# Side-chain swaps in a minibinder against an anti-anti-sigma factor

The target was an anti-anti-sigma factor from Streptomycetaceae.

Target sequence: MSQVSFAVRRGGGGAGPVVLALTGDIDRDESVVLAEAAASVGEGDRDLRVDLSGVRFMDSSGLHFLVALRNEAEARGARFSLSGVRPQAARLVRLVGLEDFLGLPPETRSA

Starting binder sequence: MTEELKKKLEALQKLLFEFLNLFDKIVKALKKSSDGDGNDDDRERLRRLRKTMFKLIDLLIKMLEKIEKEIEEEEE

Predicted structure:
């Protein structure tokens, strides 16, 4: 059974982005955990960075999750970015043409 | 020719992006309308709709994978 967990990190002094770190595989069975993660970072005026370094696999529900967070950040005037994107998730984001929309960092190594 | 395949890839990517954003708007609208009254039938319908929508997105992603692979084979 797949499990995903999340942690929220807020920079010292209240400056810098809120970092949402996800760990585990993201699939449709994790909708409750993903909703909790979104709620934990959905308010305030700080930018959002989603750290995917712990995510080896992501399906279409993970894609929608990132799109939703990006839209919510934009609606409140905050920037959205990704970090630590592993090869499978990066290929999915590039395949669907969302690298600029989601702020996927430039490729650093070919798989 | 690879140019035709690249046009198909771009068109399908645009369609998928528009669908993801429409889906996000639908999910948010339905969640807002269901939160206030605890209607279990509506929540069940929302769950089924989400499941169907993700199946459709998965099919579109598989189509993108196939087109991308065909482009790679032609460029080798």
């Amino acid at each position: 059974m797949s499990q995903v967990s999340f942690a929220v990190r807020r920079g010292g002094g209240g400056a810098g982005p809120v970092v949402l770190a996800l760990t585990g595989d993201i699939d449709r069975d994790e909708s409750v955990v993903l909703a909790e993660a979104a709620a934990s970072v959905g308010e305030g005026d700080r930018d959002l960075r989603v750290d995917l370094s712990g995510v080896r696999f992501m399906d279409s529900s993970g894609l929608h999750f990132l799109v939703a967070l990006r839209n919510e950040a934009e609606a409140r005037g905050a920037r959205f970015s990704l970090s630590g994107v592993r090869p499978q998730a990066a290929r999915l984001v590039r395949l669907v043409g969302l690298e600029d929309f989601l702020g996927l960092p430039p490729e650093t190594r070919s798989a | 020719m690879t140019e035709e395949l690249k046009k198909k890839l771009e068109a399908l990517q645009k369609l998928l992006f528009e669908f993801l954003n429409l889906f996000d708007k639908i999910v948010k609208a339905l969640k807002k309308s269901s939160d206030g009254d605890g209607n279990d039938d509506d929540r069940e319908r929302l769950r089924r709709l989400r499941k169907t929508m993700f199946k459709l997105i998965d099919l579109l992603i598989k189509m993108l994978e196939k087109i991308e692979k065909e482009i790679e084979e032609e460029e080798e």

All structures and binding effects described here came from computation rather than measurement.

## Contacts with the target's H64 and L95

The first step was F54Y, in the binder's second helix, where phenylalanine lay against the target's R28, S60, S61 and H64. Compared with the starting design, the computed outcome was flat for binding. Tyrosine kept these neighbours and added a hydrogen bond to H64, while the binder's D24 lost its bond to the target's N71. The gain and loss may have cancelled, and the swap was not kept.

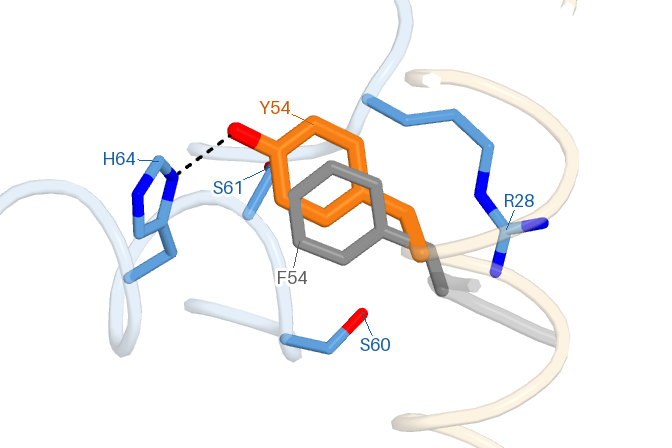
F54Y beside the target's R28, S60, S61 and H64, with the old side chain in gray, the new one in orange and target residues in blue. Here and below, any dashes link polar atoms that lie close in one sampled model; the discussion ignores those that don't recur across predictions.

Further along that helix, E65H replaced a glutamate resting on the target's L95. With this swap included, the binder was predicted to track the starting design closely. Histidine also rested on L95, suggesting that the contact did not need a negative charge. E65 stayed.

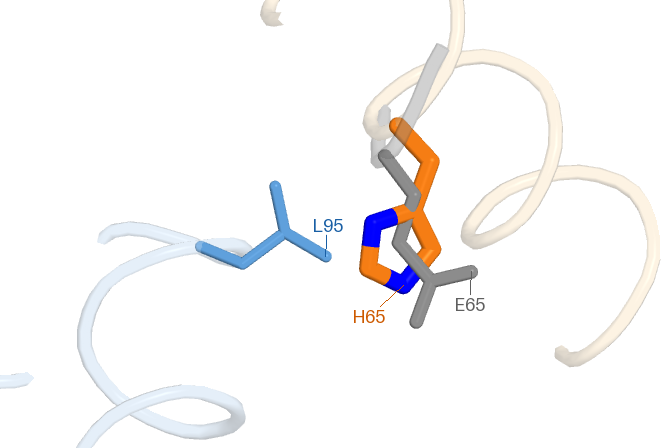
E65H with the target's L95.

D24R altered a first-helix aspartate that hydrogen-bonded to the target's H64 and N71 and lay against H64 and A68. Set against the starting design, the variant was a far weaker predicted binder. Arginine touched A68 and N71 without the hydrogen bonds, and the binder's K28 lost its salt bridge to the target's E72. A long, positive side chain probably could not stand in for a compact hydrogen-bond acceptor, and D24 was retained.

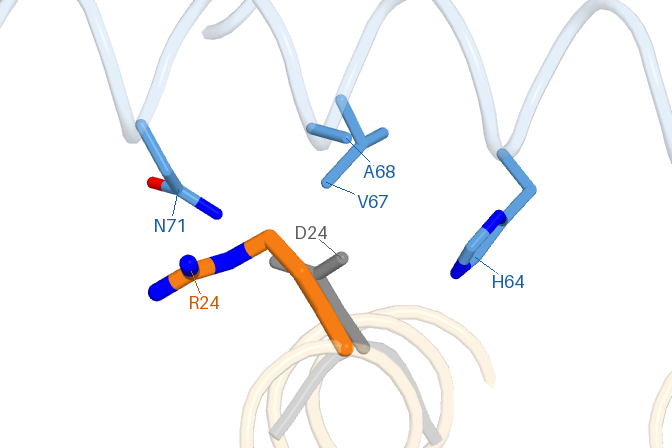
D24R among the target's H64, V67, A68 and N71.

## Binder position 53 and the face of the first helix

M53G removed a second-helix methionine that had no persistent contact with the target. The computed outcome was positive for binding, and this variant became the best design so far. Glycine made no lasting contact either, although the binder's L20 now reached the target's L63. A small shift in helix packing was possible, but the contacts did not establish a cause, and glycine ordinarily destabilizes helices.

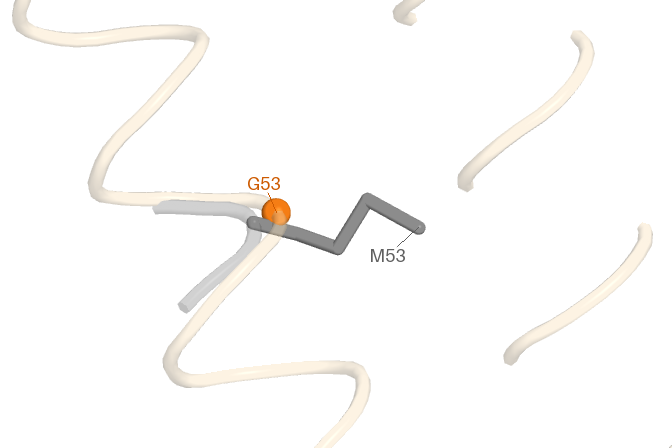
M53G, with no target residue near enough to be drawn.

On the M53G background, F17L changed a first-helix ring that leaned on the target's L98 and F101. The resulting binder was expected to keep pace with the best design so far. Leucine covered the same residues, so an aromatic ring appeared unnecessary. The swap was not carried forward.

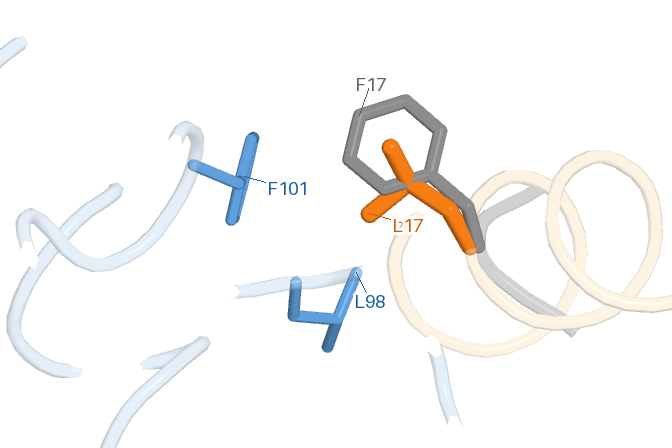
F17L next to the target's L98 and F101.

One turn along, L20R replaced a leucine nestled against the target's L63 and H64. The variant was modelled as a much weaker binder than the best design so far, and it could not be placed on the target with confidence. Arginine probably brought too much length and charge into a largely nonpolar site. L20 remained.

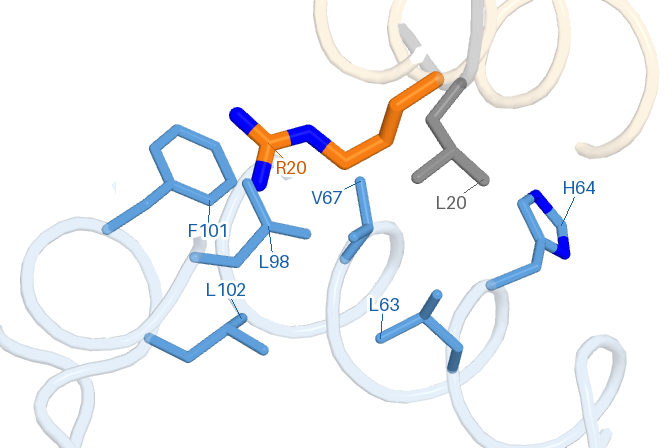
L20R, overlaid on the earlier design's pose, with the target's L63, H64, V67, L98, F101 and L102.

Q13L changed a first-helix glutamine that hydrogen-bonded to the backbone of the target's L95 and touched V96 and G97. Relative to the best design so far, the computed effect on binding was strongly negative, and the swap was dropped. No reliable bound arrangement emerged. Leucine cannot hydrogen-bond through its side chain, so the loss of that backbone anchor was a plausible cause.

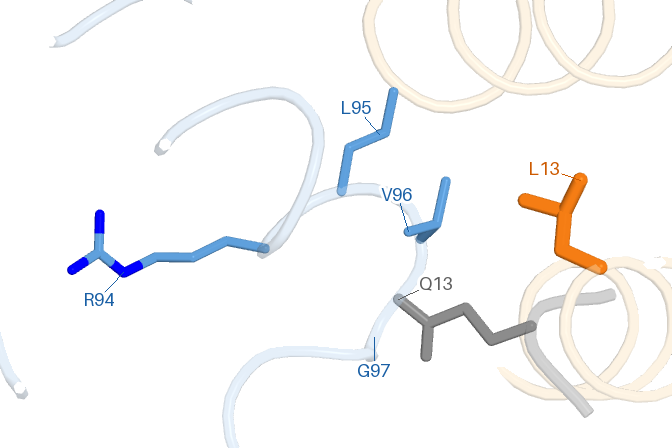
Q13L, superimposed on the earlier design's pose, with the target's R94, L95, V96 and G97.

## From the target's V96 to the helix bearing H64

In the binder's second helix, L64Y replaced a leucine that met the target's L95 and V96. With tyrosine present, the binder was predicted to underperform the best design so far. The ring touched L95 but not V96, and the binder's E68 came away from L95. New contacts formed elsewhere, including a hydrogen bond from the binder's Q13 to the backbone of the target's R94. The larger ring seemed to rearrange the interface without improving its fit, and leucine stayed.

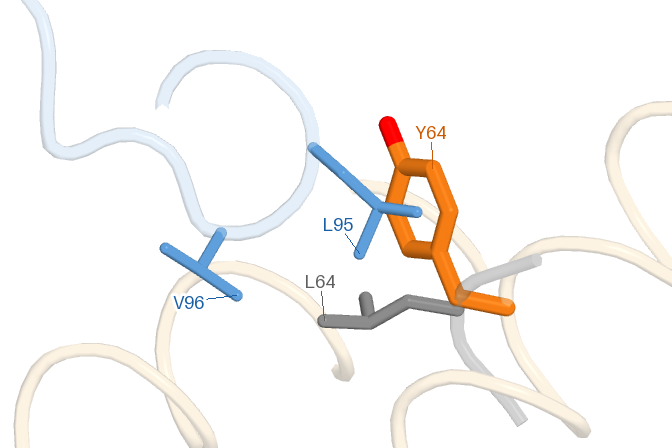
L64Y against the target's L95 and V96.

D24Q returned to the binder aspartate bonded to the target's H64 and N71. This variant was a weaker predicted binder than the best design so far and was set aside. Glutamine lay against H64 and A68 but formed no hydrogen bond to H64 or N71. Polarity alone seemed insufficient, perhaps because aspartate's charge or shorter reach mattered.

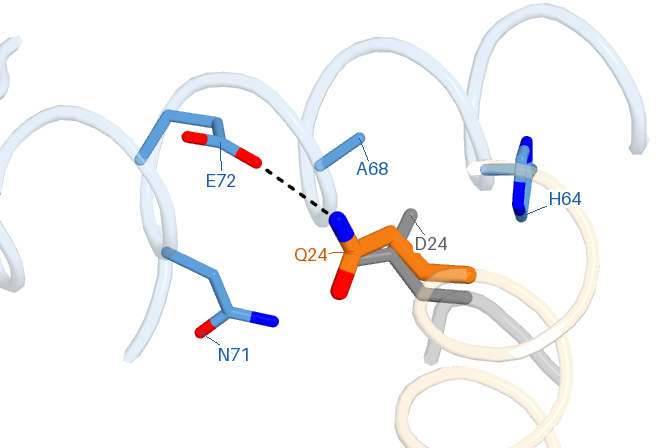
D24Q with the target's H64, A68, N71 and E72.

The neighbouring swap, F23Y, added a hydroxyl to a binder ring that rested on the target's H64. Against the best design so far, the computed outcome was negative for binding, so F23 was kept. Tyrosine still touched H64, and the contacts did not explain the decline. Its hydroxyl may have been partly shielded from water without finding a partner.

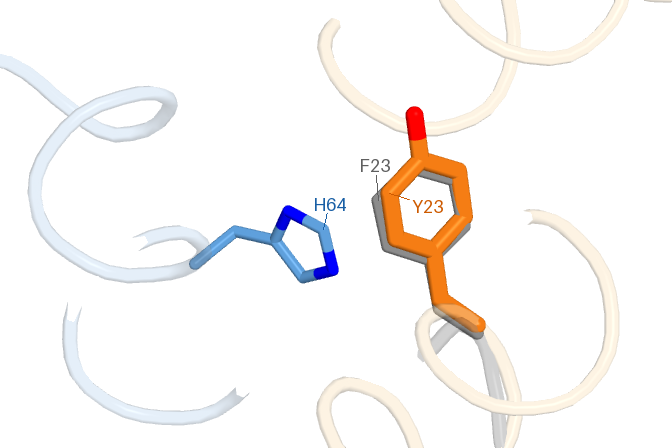
F23Y beside the target's H64.

D58H replaced a second-helix aspartate that formed a salt bridge with the target's R28 and a hydrogen bond with S60. Carrying histidine, the binder was expected to fall far behind the best design so far. The new side chain only grazed S60, and the binder's D24 lost hold of the target's H64, although the binder's L20 and I61 gained contacts with the target's V67 and S60, respectively. Removing the carboxylate apparently unsettled the wider polar network, and D58 was retained.

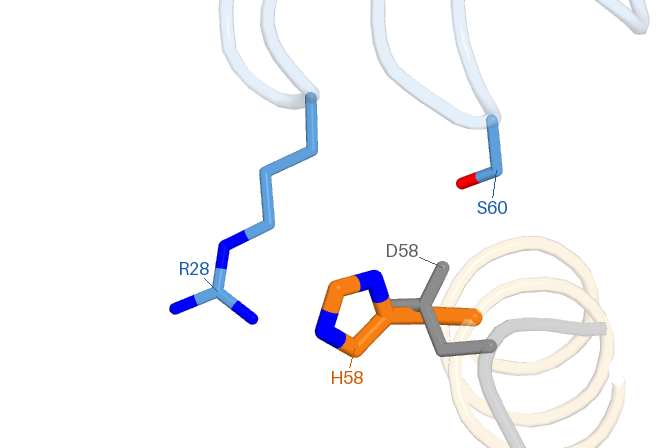
D58H near the target's R28 and S60.

D24T placed a short, branched side chain where the binder's aspartate linked the target's H64 and N71. Set against the best design so far, the variant was a weaker binder in the model and was not adopted. Threonine bonded to H64 and touched A68 but missed N71. Together with arginine and glutamine, it suggested that this site favored a short, negatively charged group able to engage H64 and N71 at once.

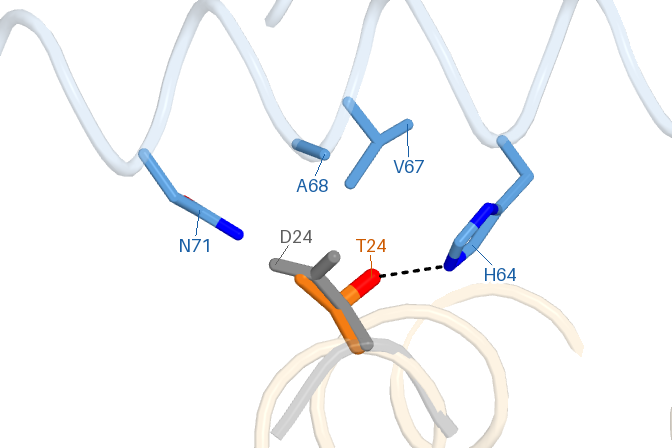
D24T among the target's H64, V67, A68 and N71.

N21Q lengthened a first-helix asparagine that hydrogen-bonded to the target's N71. The computed outcome was positive for binding, making M53G+N21Q the best design so far. Glutamine kept the bond to N71, while the binder's L20 lost its contact with the target's L63. The extra methylene may have eased the bond's geometry, although no new contact accounted for the gain.

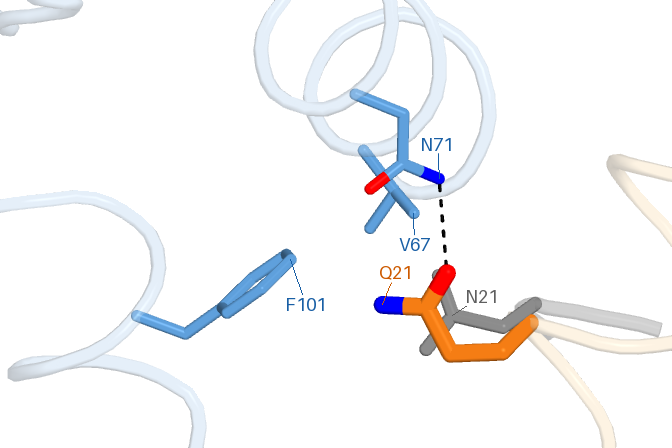
N21Q with the target's V67, N71 and F101.

## The target surface from R91 to F101

L16W enlarged a first-helix leucine that sat against the target's V96. With tryptophan included, the binder was predicted to trail the best design so far by a wide margin. The ring reached the target's L63 and L98 as well as V96. Elsewhere, the binder's L20 gained the target's V67, and the binder's I61 took up contact with the target's S60 as I57 lost it. The added bulk probably displaced the helices despite touching more of the target, and L16 stayed.

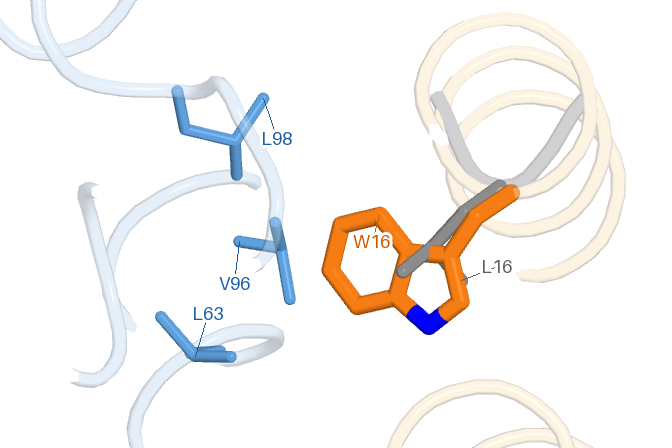
L16W with the target's L63, V96 and L98.

F17K introduced a charge where the binder's phenylalanine covered the target's L98 and F101. The variant was predicted to bind about as well as the best design so far and was not kept. Lysine touched the same residues, and the binder's L20 regained the target's L63. As with leucine, an aliphatic chain seemed sufficient, with lysine's charged tip presumably reaching water.

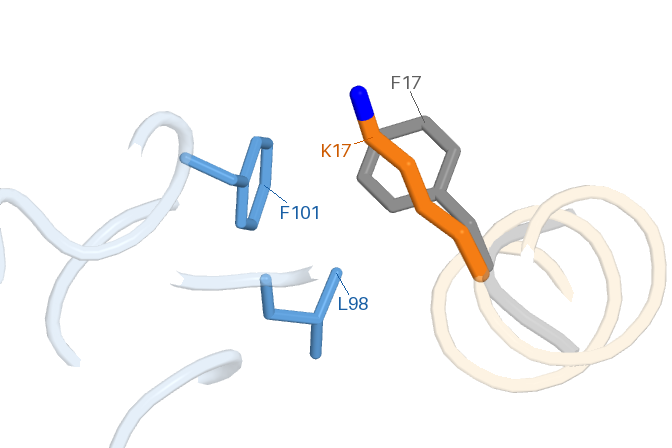
F17K against the target's L98 and F101.

Q13I again replaced the binder glutamine that bonded to the backbone of the target's L95 and lay along V96 and G97. Compared with the best design so far, the computed outcome was sharply negative for binding, and Q13 remained. As with leucine, the position of the binder on the target became uncertain. Neither nonpolar side chain could supply the backbone hydrogen bond, which supported its role as an anchor.

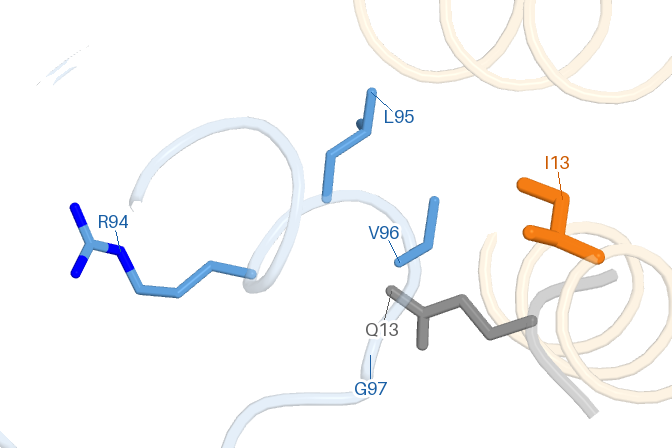
Q13I, laid over the earlier design's pose, with the target's R94, L95, V96 and G97.

E68Q neutralized a second-helix glutamate that formed a salt bridge with the target's R91 and touched L95. With this swap, the binder was expected to stay level with the best design so far. Glutamine kept the L95 contact without the salt bridge, which probably contributed little because it was exposed to water. E68 was left in place.

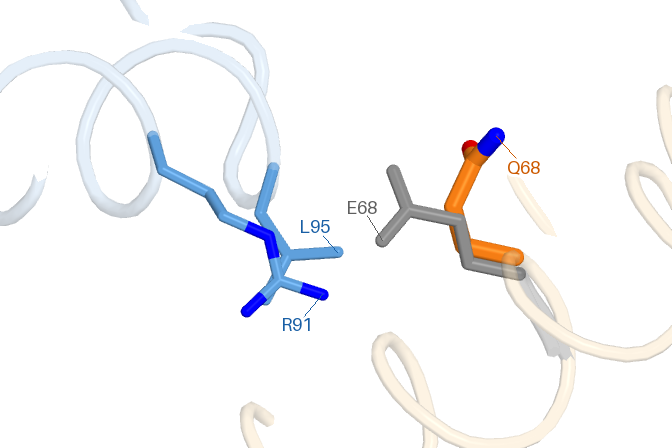
E68Q beside the target's R91 and L95.

E65K reversed the charge of the binder glutamate resting on the target's L95. The variant, set against the best design so far, was an equivalent predicted binder and was not adopted. Lysine maintained the contact, as histidine had, suggesting that charge mattered little here.

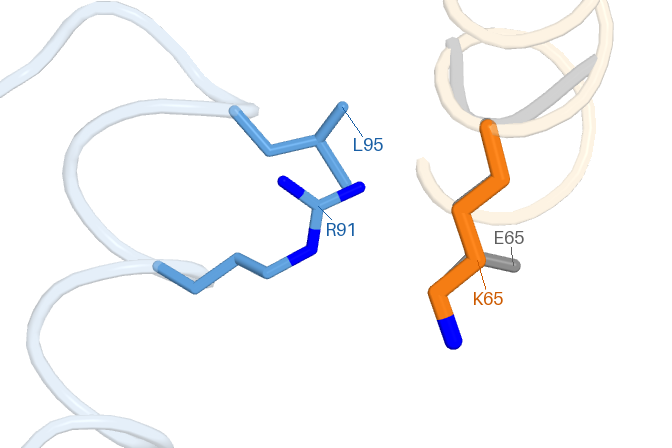
E65K with the target's R91 and L95.

## The interface as a whole

The best design overall was M53G+N21Q. It had a confidently modelled interface and was predicted to bind far better than the starting design.

Final binder sequence: MTEELKKKLEALQKLLFEFLQLFDKIVKALKKSSDGDGNDDDRERLRRLRKTGFKLIDLLIKMLEKIEKEIEEEEE

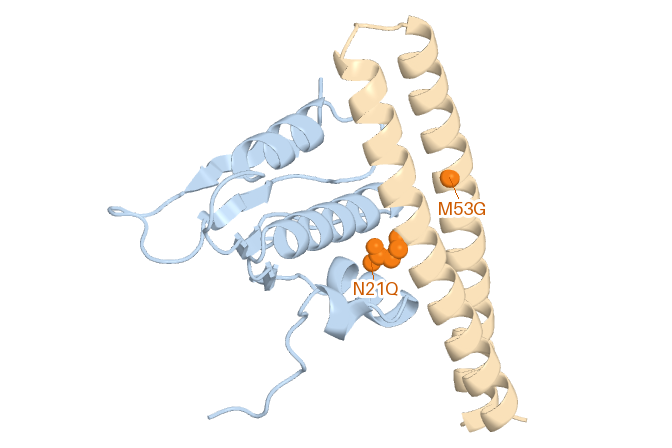
The final complex, with the target in pale blue, the binder in pale orange and the changed positions, M53G and N21Q, as orange spheres.

The predictions favored a binder with precisely placed polar groups: Q13 bonded to the backbone of the target's L95, D24 to the target's H64 and N71, and D58 to the target's S60. The salt bridge from D58 to the target's R28 was absent from the final model. At binder position 21, glutamine was preferred to asparagine as a partner for the target's N71. Glycine was favored over methionine at position 53, for reasons that remained unclear.

Around these anchors, the predictions favored modest nonpolar side chains, with the binder's L16 and L64 on the target's V96, and its L20 and F23 on the target's H64. Binder positions 17, 54, 65 and 68 tolerated the swaps tried. The changes to avoid, according to the models, were nonpolar replacements for Q13, loss of the aspartate at 24 or 58, arginine at 20, tyrosine at 23, and bulky rings at 16 or 64.